# Fitting an antibody to an actinomycete NAD(P)H-binding protein

How does an antibody grip a surface that mixes carboxylates, exposed backbone and small nonpolar side chains? Polar groups need partners to replace the water they lose, while nonpolar patches need a close fit. Our site, on an NAD(P)H-binding protein from Actinomycetes, poses both problems.

Target sequence, possibly one domain of the protein: MRVFLAGATGAIGRRLVPLLTANGHEVIGTTRSPDKGESLRRLGAEPVVMDGLDRGAVLQAVTGAEPDIVIQQQTALSGKLNMRRFDQSFAVTNELRIRGTQYLLEAAIAAGASRLLAQSYTGRPMVWF

Starting antibody Fv: VH: QVQLQQSGPDVVRPGVSVKISCKGSGYNFTLNRVHWVKQSHAKSLEWIGVIVPRIDLTKYNQKFKGKAAITVDKSSSTAYLELARLTSEDSAIYYCASRGRRSGFPYWGQGTSVTVSS VL: DIVLTQSPATLSVTPGDSVSLSCRASQTVFKSLHWYQQKSHESPRLLIKYVSTLESGIPSRFSGSGSGTDFTLSINSVETEDFGMYFCQQKLGWTITFGAGTKLELK

This is the structural model for those sequences.
């Protein structure tokens, strides 16, 4: 299958890419950083640079990939957490989880994907379609 | 059955433009993309670009930017390819193709011959 | 752009022969490689999608193989209706490219 992995360079994404490729899936992985493209290719994914809060960019990236499955793993929480800045980092992560997932769902439907997988507030998987 | 019916052949002078139509039937037109492909006598197939009607998104091969414009009329299930400022290098057969989900191009129009003559 | 190099340019055979056509990509395309047949005065016809999956209605004498950058279309026991042009195509992202084609002709 072809998998579109939003947030492929994050903590979970980096571990998920090799598991997907080892099971024979084609992985299109997103990053916000152009510099991370080579590291995604070494993991076996084809990189796409995408801002998950830019609806147009999300539509173009997913529509171009034409995936079977879209997986949401985008987060703004990286590195060491700073409790003084936790509210700001959590707010951006919430925007990615809510609005970013809405953009991915819209794009997945337009691209003809069969599933979108995301994590709920409780940590349980959410499956659309 | 899926059909892509293209407009008939054109013979035009250099410097003018031409607009080719591609009418889709037998499937949900707005849920499927329309691609355009050029085939000249001496060359392989060249992808021109694509329109995604549902989100009104177009993408072009960089070679054809400024030469080609792809549009769609959803109410008539018809896509268009306009070629500007024609030269002899634009003489070719132009195909529309529509795609199922992620496969190659299972459906092709019959082709439209464009001949640019002085 | 991803370049697809097909070889040979022309392949002359007698009906009943088995043949292999090559398509090489300038970078990995995963399994996003497709094969078309085009006969004179006809539109291209999709034969094989995703390297090895036969399109509905395509005879089983056609098969595809390969991965990454090297791909092969095989025809087991060529029939007279098989003569024509064969193209490979890739779609890894937005841009689609085709090989220059291999002509399969009667010896």
């Amino acid at each position: 299958m072809r998998v579109f992995l939003a947030g492929a360079t994050g903590a979970i994404g980096r571990r998920l890419v090799p598991l997907l490729t080892a099971n024979g899936h084609e992985v299109i992985g997103t990053t916000r950083s152009p510099d991370k493209g080579e590291s995604l290719r070494r993991l076996g994914a084809e990189p796409v640079v995408m801002d998950g809060l830019d609806r147009g960019a999300v539509l173009q990236a997913v529509t171009g990939a034409e995936p079977d499955i879209v997986i949401q793993q985008q987060t703004a929480l990286s590195g060491k957490l700073n409790m003084r800045r936790f509210d700001q980092s959590f707010a951006v992560t919430n925007e990615l989880r809510i609005r970013g997932t809405q953009y991915l769902l819209e794009a997945a439907i337009a691209a003809g994907a069969s599933r979108l997988l995301a994590q709920s507030y409780t940590g349980r998987p959410m499956v659309w379609f | 059955q899926v059909q892509l019916q293209q407009s008939g052949p054109d013979v035009v002078r250099p410097g003018v433009s031409v607009k080719i139509s591609c009418k889709g039937s037998g499937y949900n037109f707005t849920l499927n993309r329309v691609h355009w492909v050029k085939q000249s006598h001496a060359k392989s197939l060249e992808w021109i670009g694509v329109i995604v009607p549902r989100i009104d998104l177009t993408k072009y091969n960089q070679k054809f930017k400024g030469k080609a414009a792809i549009t769609v009329d959803k109410s008539s299930s018809t896509a268009y390819l306009e070629l500007a400022r024609l030269t002899s290098e634009d003489s070719a057969i132009y195909y529309c193709a529509s795609r199922g989900r992620r496969s190659g191009f299972p459906y092709w129009g019959q082709g439209t011959s464009v001949t640019v003559s002085s | 752009d991803i370049v697809l190099t097909q070889s040979p340019a022309t392949l002359s055979v007698t009906p009943g022969d088995s043949v292999s056509l090559s398509c090489r990509a300038s970078q990995t395309v995963f399994k996003s490689l497709h094969w078309y047949q085009q006969k004179s005065h006809e539109s291209p016809r999709l034969l094989i999608k995703y390297v090895s999956t036969l399109e509905s209605g395509i005879p089983s004498r056609f098969s595809g193989s390969g991965s990454g950058t090297d791909f092969t279309l095989s025809i087991n026991s060529v029939e007279t209706e098989d003569f024509g042009m064969y193209f490979c195509q890739q779609k890894l992202g937005w841009t689609i490219t085709f090989g220059a084609g291999t002509k399969l002709e009667l010896k």

All structures and outcomes here are computed predictions of the interface, with no experiment behind them. Numbering runs sequentially along each chain. Antibody residues are marked heavy-chain or light-chain; all others belong to the target.

Initially, heavy-chain arginines pair with Glu66 and Asp68, while light-chain Trp94 rests on the helix carrying Gln60, Thr63 and Gly64. Each mutant is built on the template, the best design so far.

## Heavy-chain L57I and light-chain T95S

These changes render the antibody more potent in predicted binding, and the mutant becomes the template. Heavy-chain Leu57, in CDR-H2, touches Gln60; isoleucine, branching nearer the backbone, also reaches Leu59. Light-chain position 95 makes no lasting contact either way. The extra packing may help, but neither change is tested alone.

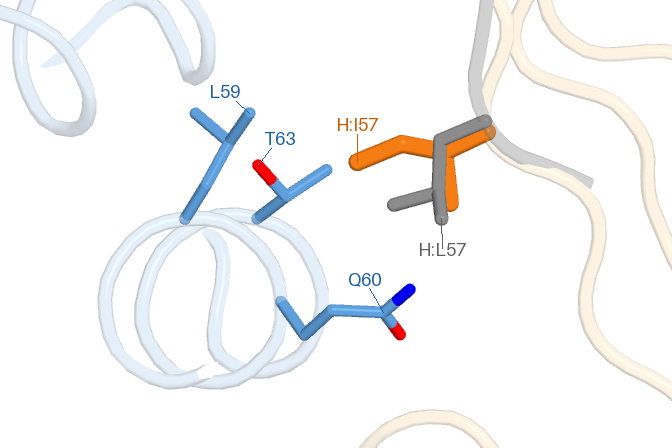
Heavy-chain L57I, with the old side chain gray, the new one orange and target Leu59, Gln60 and Thr63 blue. Each close-up shows one of several predicted models, with close polar atoms joined by dashes; the text goes by what most predictions agree on, which may be fewer bonds.

## Heavy-chain G100R and R102Y

The computed verdict on this CDR-H3 pair is a loss. Heavy-chain Arg102 forms a salt bridge with Asp68, despite lying near the positive Arg2. Tyrosine keeps packing and a backbone hydrogen bond with Glu66 but cannot supply the charge. Heavy-chain Gly100 grazes Glu66, and its replacement finds no steady partner, suggesting that the placement of a charge matters.

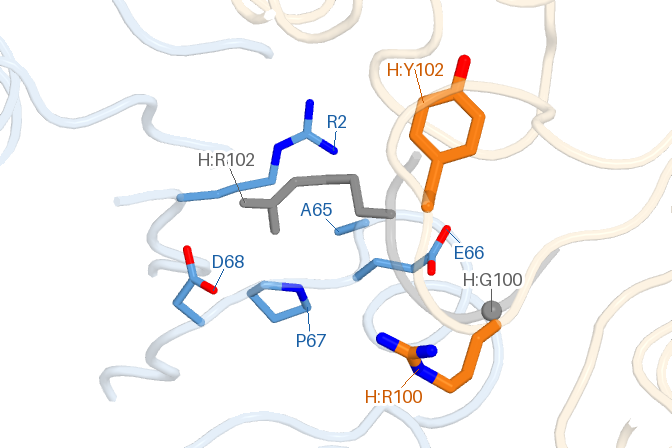
Heavy-chain G100R and R102Y with target Arg2, Glu66 and Asp68.

## Heavy-chain R102N

With R102N alone, binding drops, according to the model. The short, neutral asparagine holds neither Glu66 nor Asp68. Light-chain contacts with Arg2, Val27 and Glu46 also disappear, so the arginine may help seat both chains.

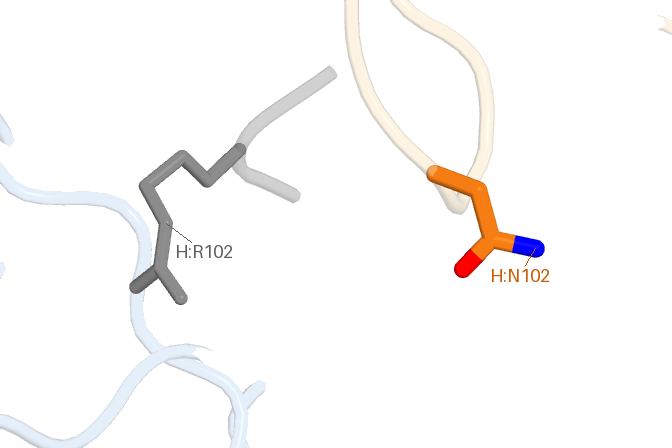
Heavy-chain R102N, with the old binder laid onto the new pose.

## Heavy-chain R54Y

R54Y is predicted to underperform the template. This CDR-H2 arginine only brushes Ile109 and Ala110. Tyrosine packs against Ala110, but the pose shifts and heavy-chain Ile55 loses that same partner. New light-chain contacts with Arg2 and Glu26 apparently do not compensate.

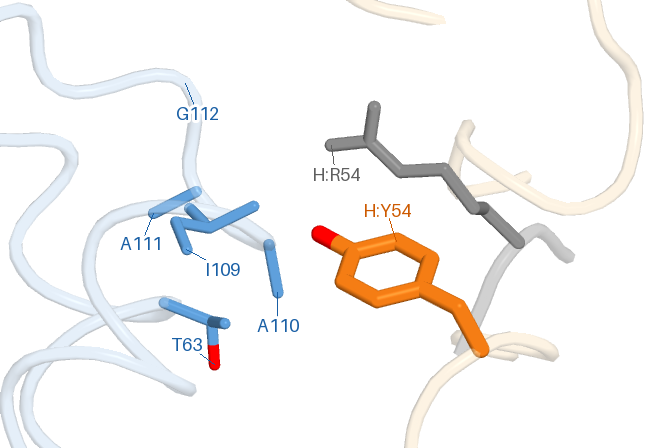
Heavy-chain R54Y with target Ile109 and Ala110.

## Heavy-chain I57W and R102L

Together these render the antibody far less potent in predicted binding. No reliable pose emerges, so the new contacts are unknown. Leucine cannot form the Asp68 salt bridge, and tryptophan might crowd Leu59 and Gln60, but both explanations rest on chemistry alone.

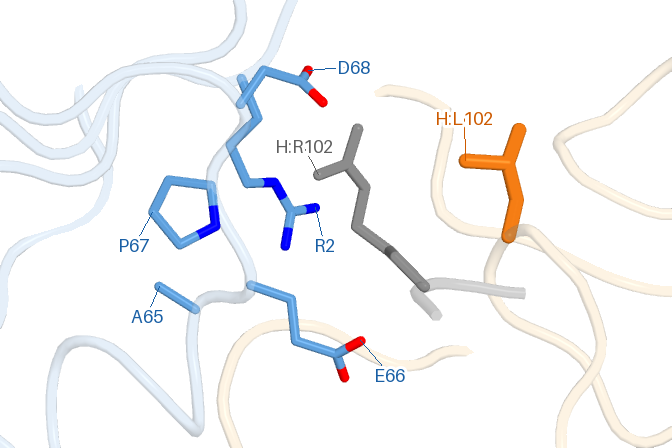
Heavy-chain R102L laid onto the earlier pose, with target Arg2, Glu66 and Asp68.

## Light-chain L92F

For L92F, the modelled verdict is a loss. This CDR-L3 leucine lies against Glu46 and hydrogen-bonds through its backbone to Arg2. Phenylalanine touches Arg2, Ile28 and Glu46 but loses that bond, and the salt bridge from heavy-chain Arg99 to Glu66 goes too. The ring seems to gain packing at the expense of polar interactions.

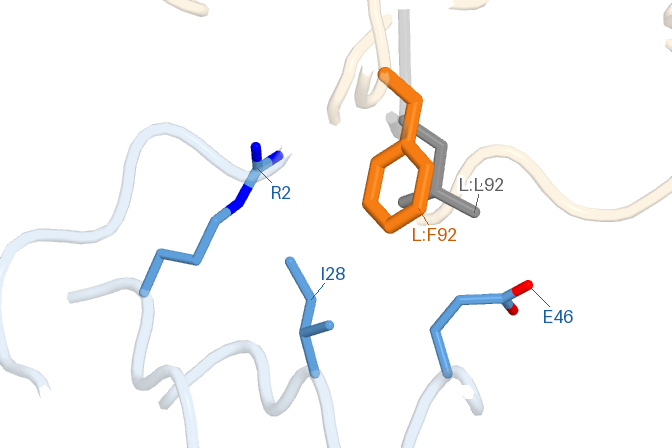
Light-chain L92F with target Arg2, Ile28 and Glu46.

## Light-chain F30L and L92I

When this pair is tried, modelled binding falls. Light-chain Phe30, in CDR-L1, spans Glu26, Val27 and Glu46, whereas leucine reaches only Glu26. Its loop neighbours gain contacts there, but light-chain Gln27 loses its hydrogen bond to Glu46. Light-chain Ile92 preserves its predecessor's contacts, making the missing ring the likelier, though unproven, cause.

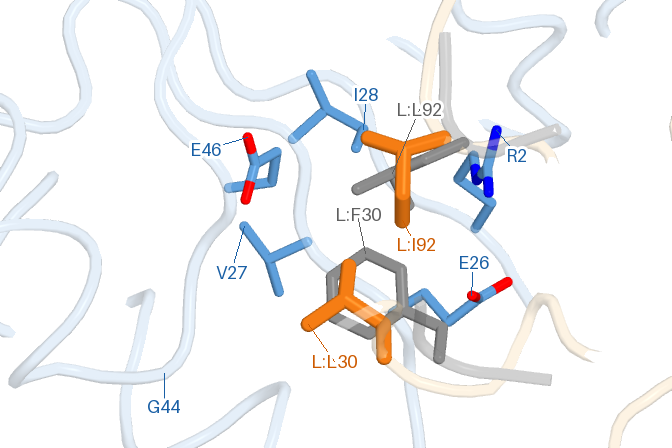
Light-chain F30L and L92I with target Arg2, Glu26, Val27 and Glu46.

## Light-chain G93L

G93L outperforms the template in the prediction and is carried forward. Glycine at this CDR-L3 position scarcely meets Gly64; leucine reaches Ile28, Val48 and Ala65. Covering this nonpolar patch between strands and helix plausibly outweighs the lost hydrogen bond from light-chain Lys91 to the Gly64 backbone.

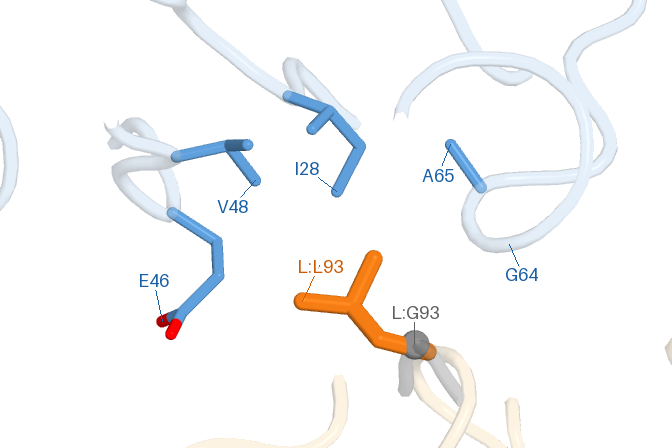
Light-chain G93L with target Ile28, Val48 and Ala65.

## Heavy-chain R102Y and light-chain S32V

These changes are expected to make the antibody a far less potent binder. Tyrosine gives up the arginine's contacts with Glu66 and Asp68, and neighbouring heavy-chain Arg101 loses hydrogen bonds to the target backbone. Valine lacks the hydroxyl with which light-chain Ser32 bonds to Arg2. Losing polar anchors on both chains may explain the size of the drop.

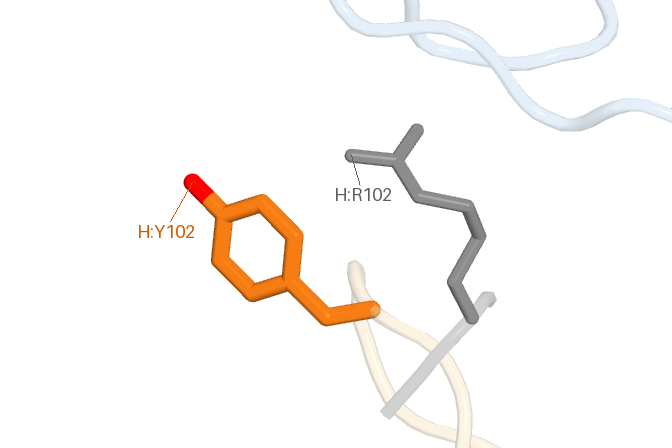
Heavy-chain R102Y, with the old binder superimposed on the new pose.

## Heavy-chain I55L and light-chain K91Q

The computed verdict is a gain, and both changes enter the template. Heavy-chain Ile55 touches Leu59, Thr63 and Ala110; leucine keeps only Ala110, while heavy-chain Ile57 picks up Thr63. Light-chain position 91 only skims the target as either lysine or glutamine. These contacts do not readily explain the improvement.

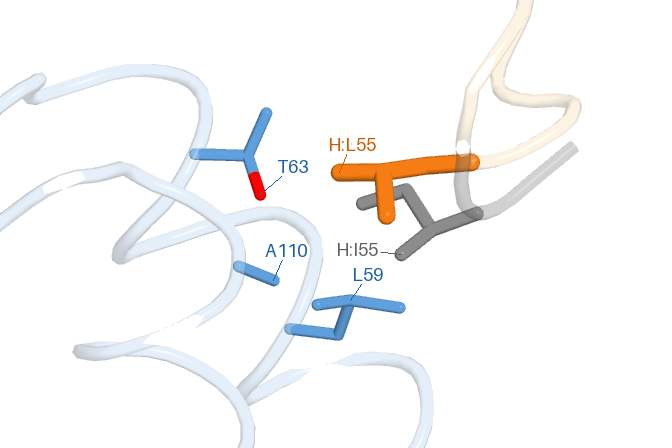
Heavy-chain I55L with target Leu59, Thr63 and Ala110.

## Light-chain L92E

With L92E, predicted binding drops. Glutamate still lies against Glu46, now bringing negative charges together, and the backbone bond to Arg2 disappears. Light-chain Gln27 also lets go of Arg41 and Glu46. Repulsion is a reasonable explanation.

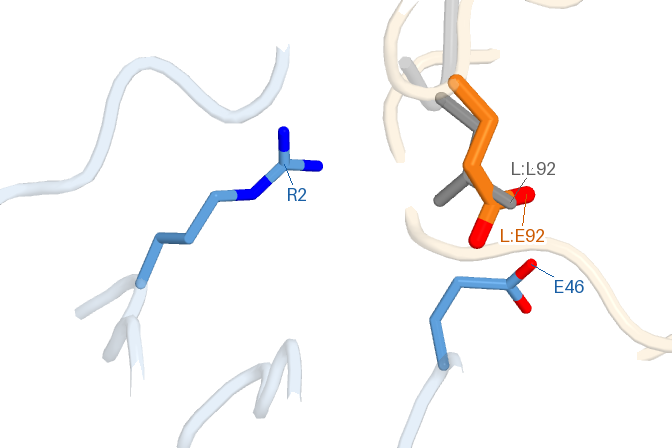
Light-chain L92E with target Arg2 and Glu46.

## Heavy-chain L55Q and light-chain L93Y

This mutant stands far below the template in the model. The antibody sits differently: light-chain position 93 leaves Ile28 and Ala65 for Ala110, and heavy-chain position 55 trades Ala110 for a hydrogen bond to Ser114. Tyrosine may be too bulky for the original patch, or glutamine too polar for its own.

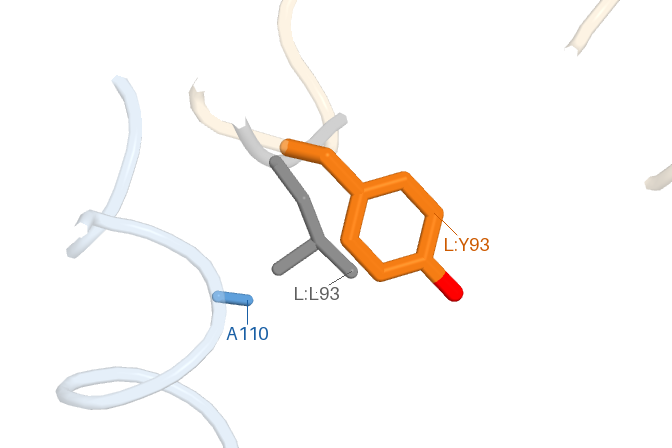
Light-chain L93Y with target Ala110, the old binder laid onto the new pose.

## Heavy-chain R54Q and light-chain L92G

The pair renders predicted binding far weaker. In the current template, heavy-chain Arg54 packs against Ala110 and bonds to its backbone; the shorter glutamine hardly reaches it. Light-chain Gly92 holds neither Arg2 nor Glu46, and CDR-L1 contacts are lost as well. Either change, or both, could be responsible.

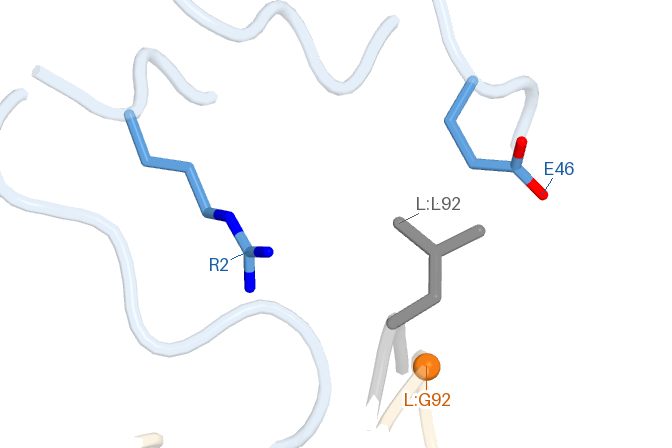
Light-chain L92G with target Arg2 and Glu46.

## Light-chain S32R and W94Y

Here the predicted verdict is a large loss. Arginine gains salt bridges to Glu26 and Glu46, but replaces serine's hydrogen bond to Arg2 with a nearby like charge. Tyrosine retains only Gly64 from tryptophan's helix contacts, and heavy-chain Lys59 loses its bond to Gln60. New salt bridges need not improve an interface overall.

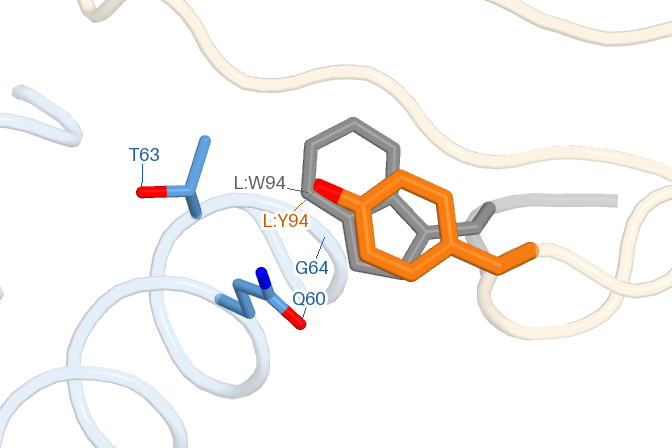
Light-chain W94Y with target Gln60, Thr63 and Gly64.

## Heavy-chain R101F

With R101F, binding holds about steady in the model, and the template stays. This CDR-H3 arginine pairs with Asp68 and bonds to the backbones of Glu66, Pro67, Ala111 and Gly112. Phenylalanine instead lies against Glu66, Ala111 and Gly112. Packing may substitute for polar bonds here, since a ring sheds water more cheaply than a charge.

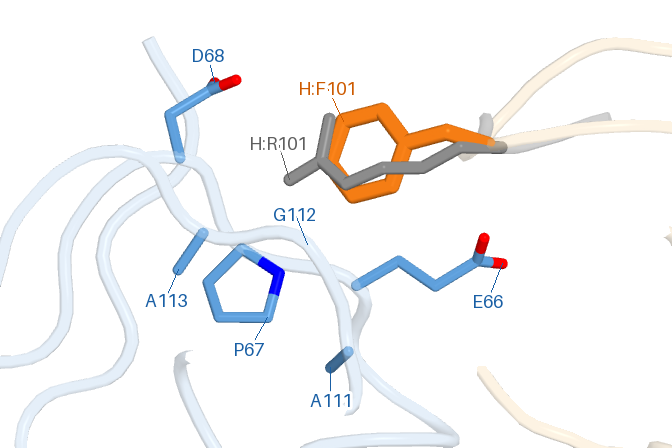
Heavy-chain R101F with target Glu66, Asp68, Ala111 and Gly112.

## Heavy-chain I57L and light-chain K31N

This pair roughly matches the template in predicted binding and is not kept. Leucine retains Leu59 and Thr63 and adds Gln60. Asparagine preserves the backbone hydrogen bond to Glu26 and adds a side-chain bond. The extra contacts bring no evident benefit, and both positions may tolerate some variation.

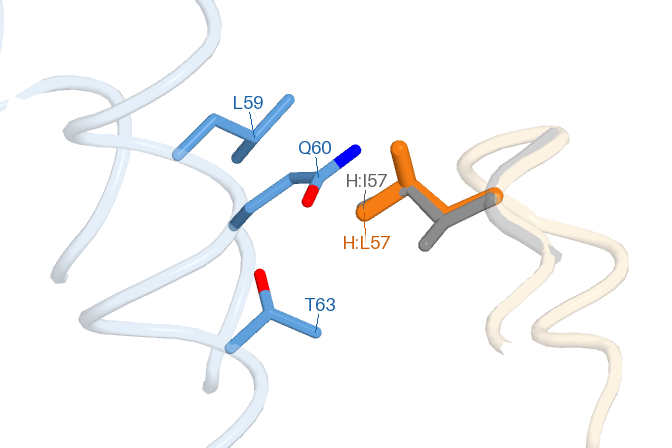
Heavy-chain I57L with target Leu59, Gln60 and Thr63.

## What this target wants from a binder

The best design carries heavy-chain I55L and L57I with light-chain K91Q, G93L and T95S. It is predicted to bind far better than the start, with a confidently modelled interface.

Final sequence: VH: QVQLQQSGPDVVRPGVSVKISCKGSGYNFTLNRVHWVKQSHAKSLEWIGVIVPRLDITKYNQKFKGKAAITVDKSSSTAYLELARLTSEDSAIYYCASRGRRSGFPYWGQGTSVTVSS VL: DIVLTQSPATLSVTPGDSVSLSCRASQTVFKSLHWYQQKSHESPRLLIKYVSTLESGIPSRFSGSGSGTDFTLSINSVETEDFGMYFCQQQLLWSITFGAGTKLELK

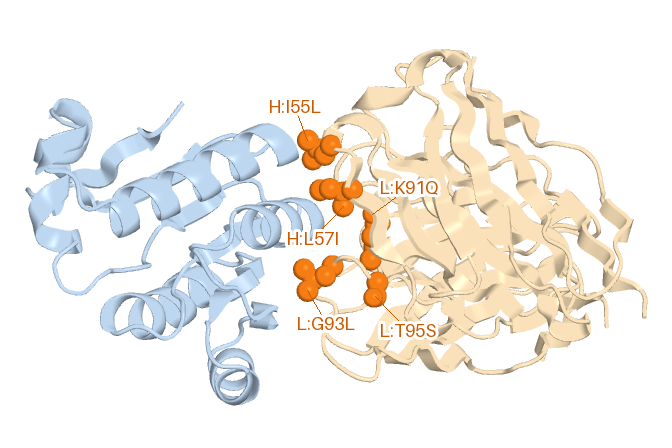
The final complex, with the target pale blue, the binder pale orange and side chains that differ from the start as orange spheres.

The predictions favor positive charge facing Glu66 and Asp68, supplied by heavy-chain Arg33, Arg99 and Arg102; every mutant replacing the last fares worse. Heavy-chain position 101 accepts arginine or phenylalanine. Near the helices, the favored arrangement combines heavy-chain Arg54, aliphatic residues at heavy-chain positions 55 and 57, and light-chain Trp94.

Across the strands, the predictions favor light-chain Leu92 against Glu46 and light-chain Leu93 on the Ile28 and Ala65 patch. Light-chain Phe30 and Ser32 also appear worth keeping, although, as with the tryptophan, the evidence comes from paired changes.

The same predictions argue against an acid or an aromatic ring at light-chain position 92 and tyrosine at heavy-chain position 54. More tentatively, they disfavor light-chain Gly92, light-chain Tyr93 and additional positive charge beside Arg2.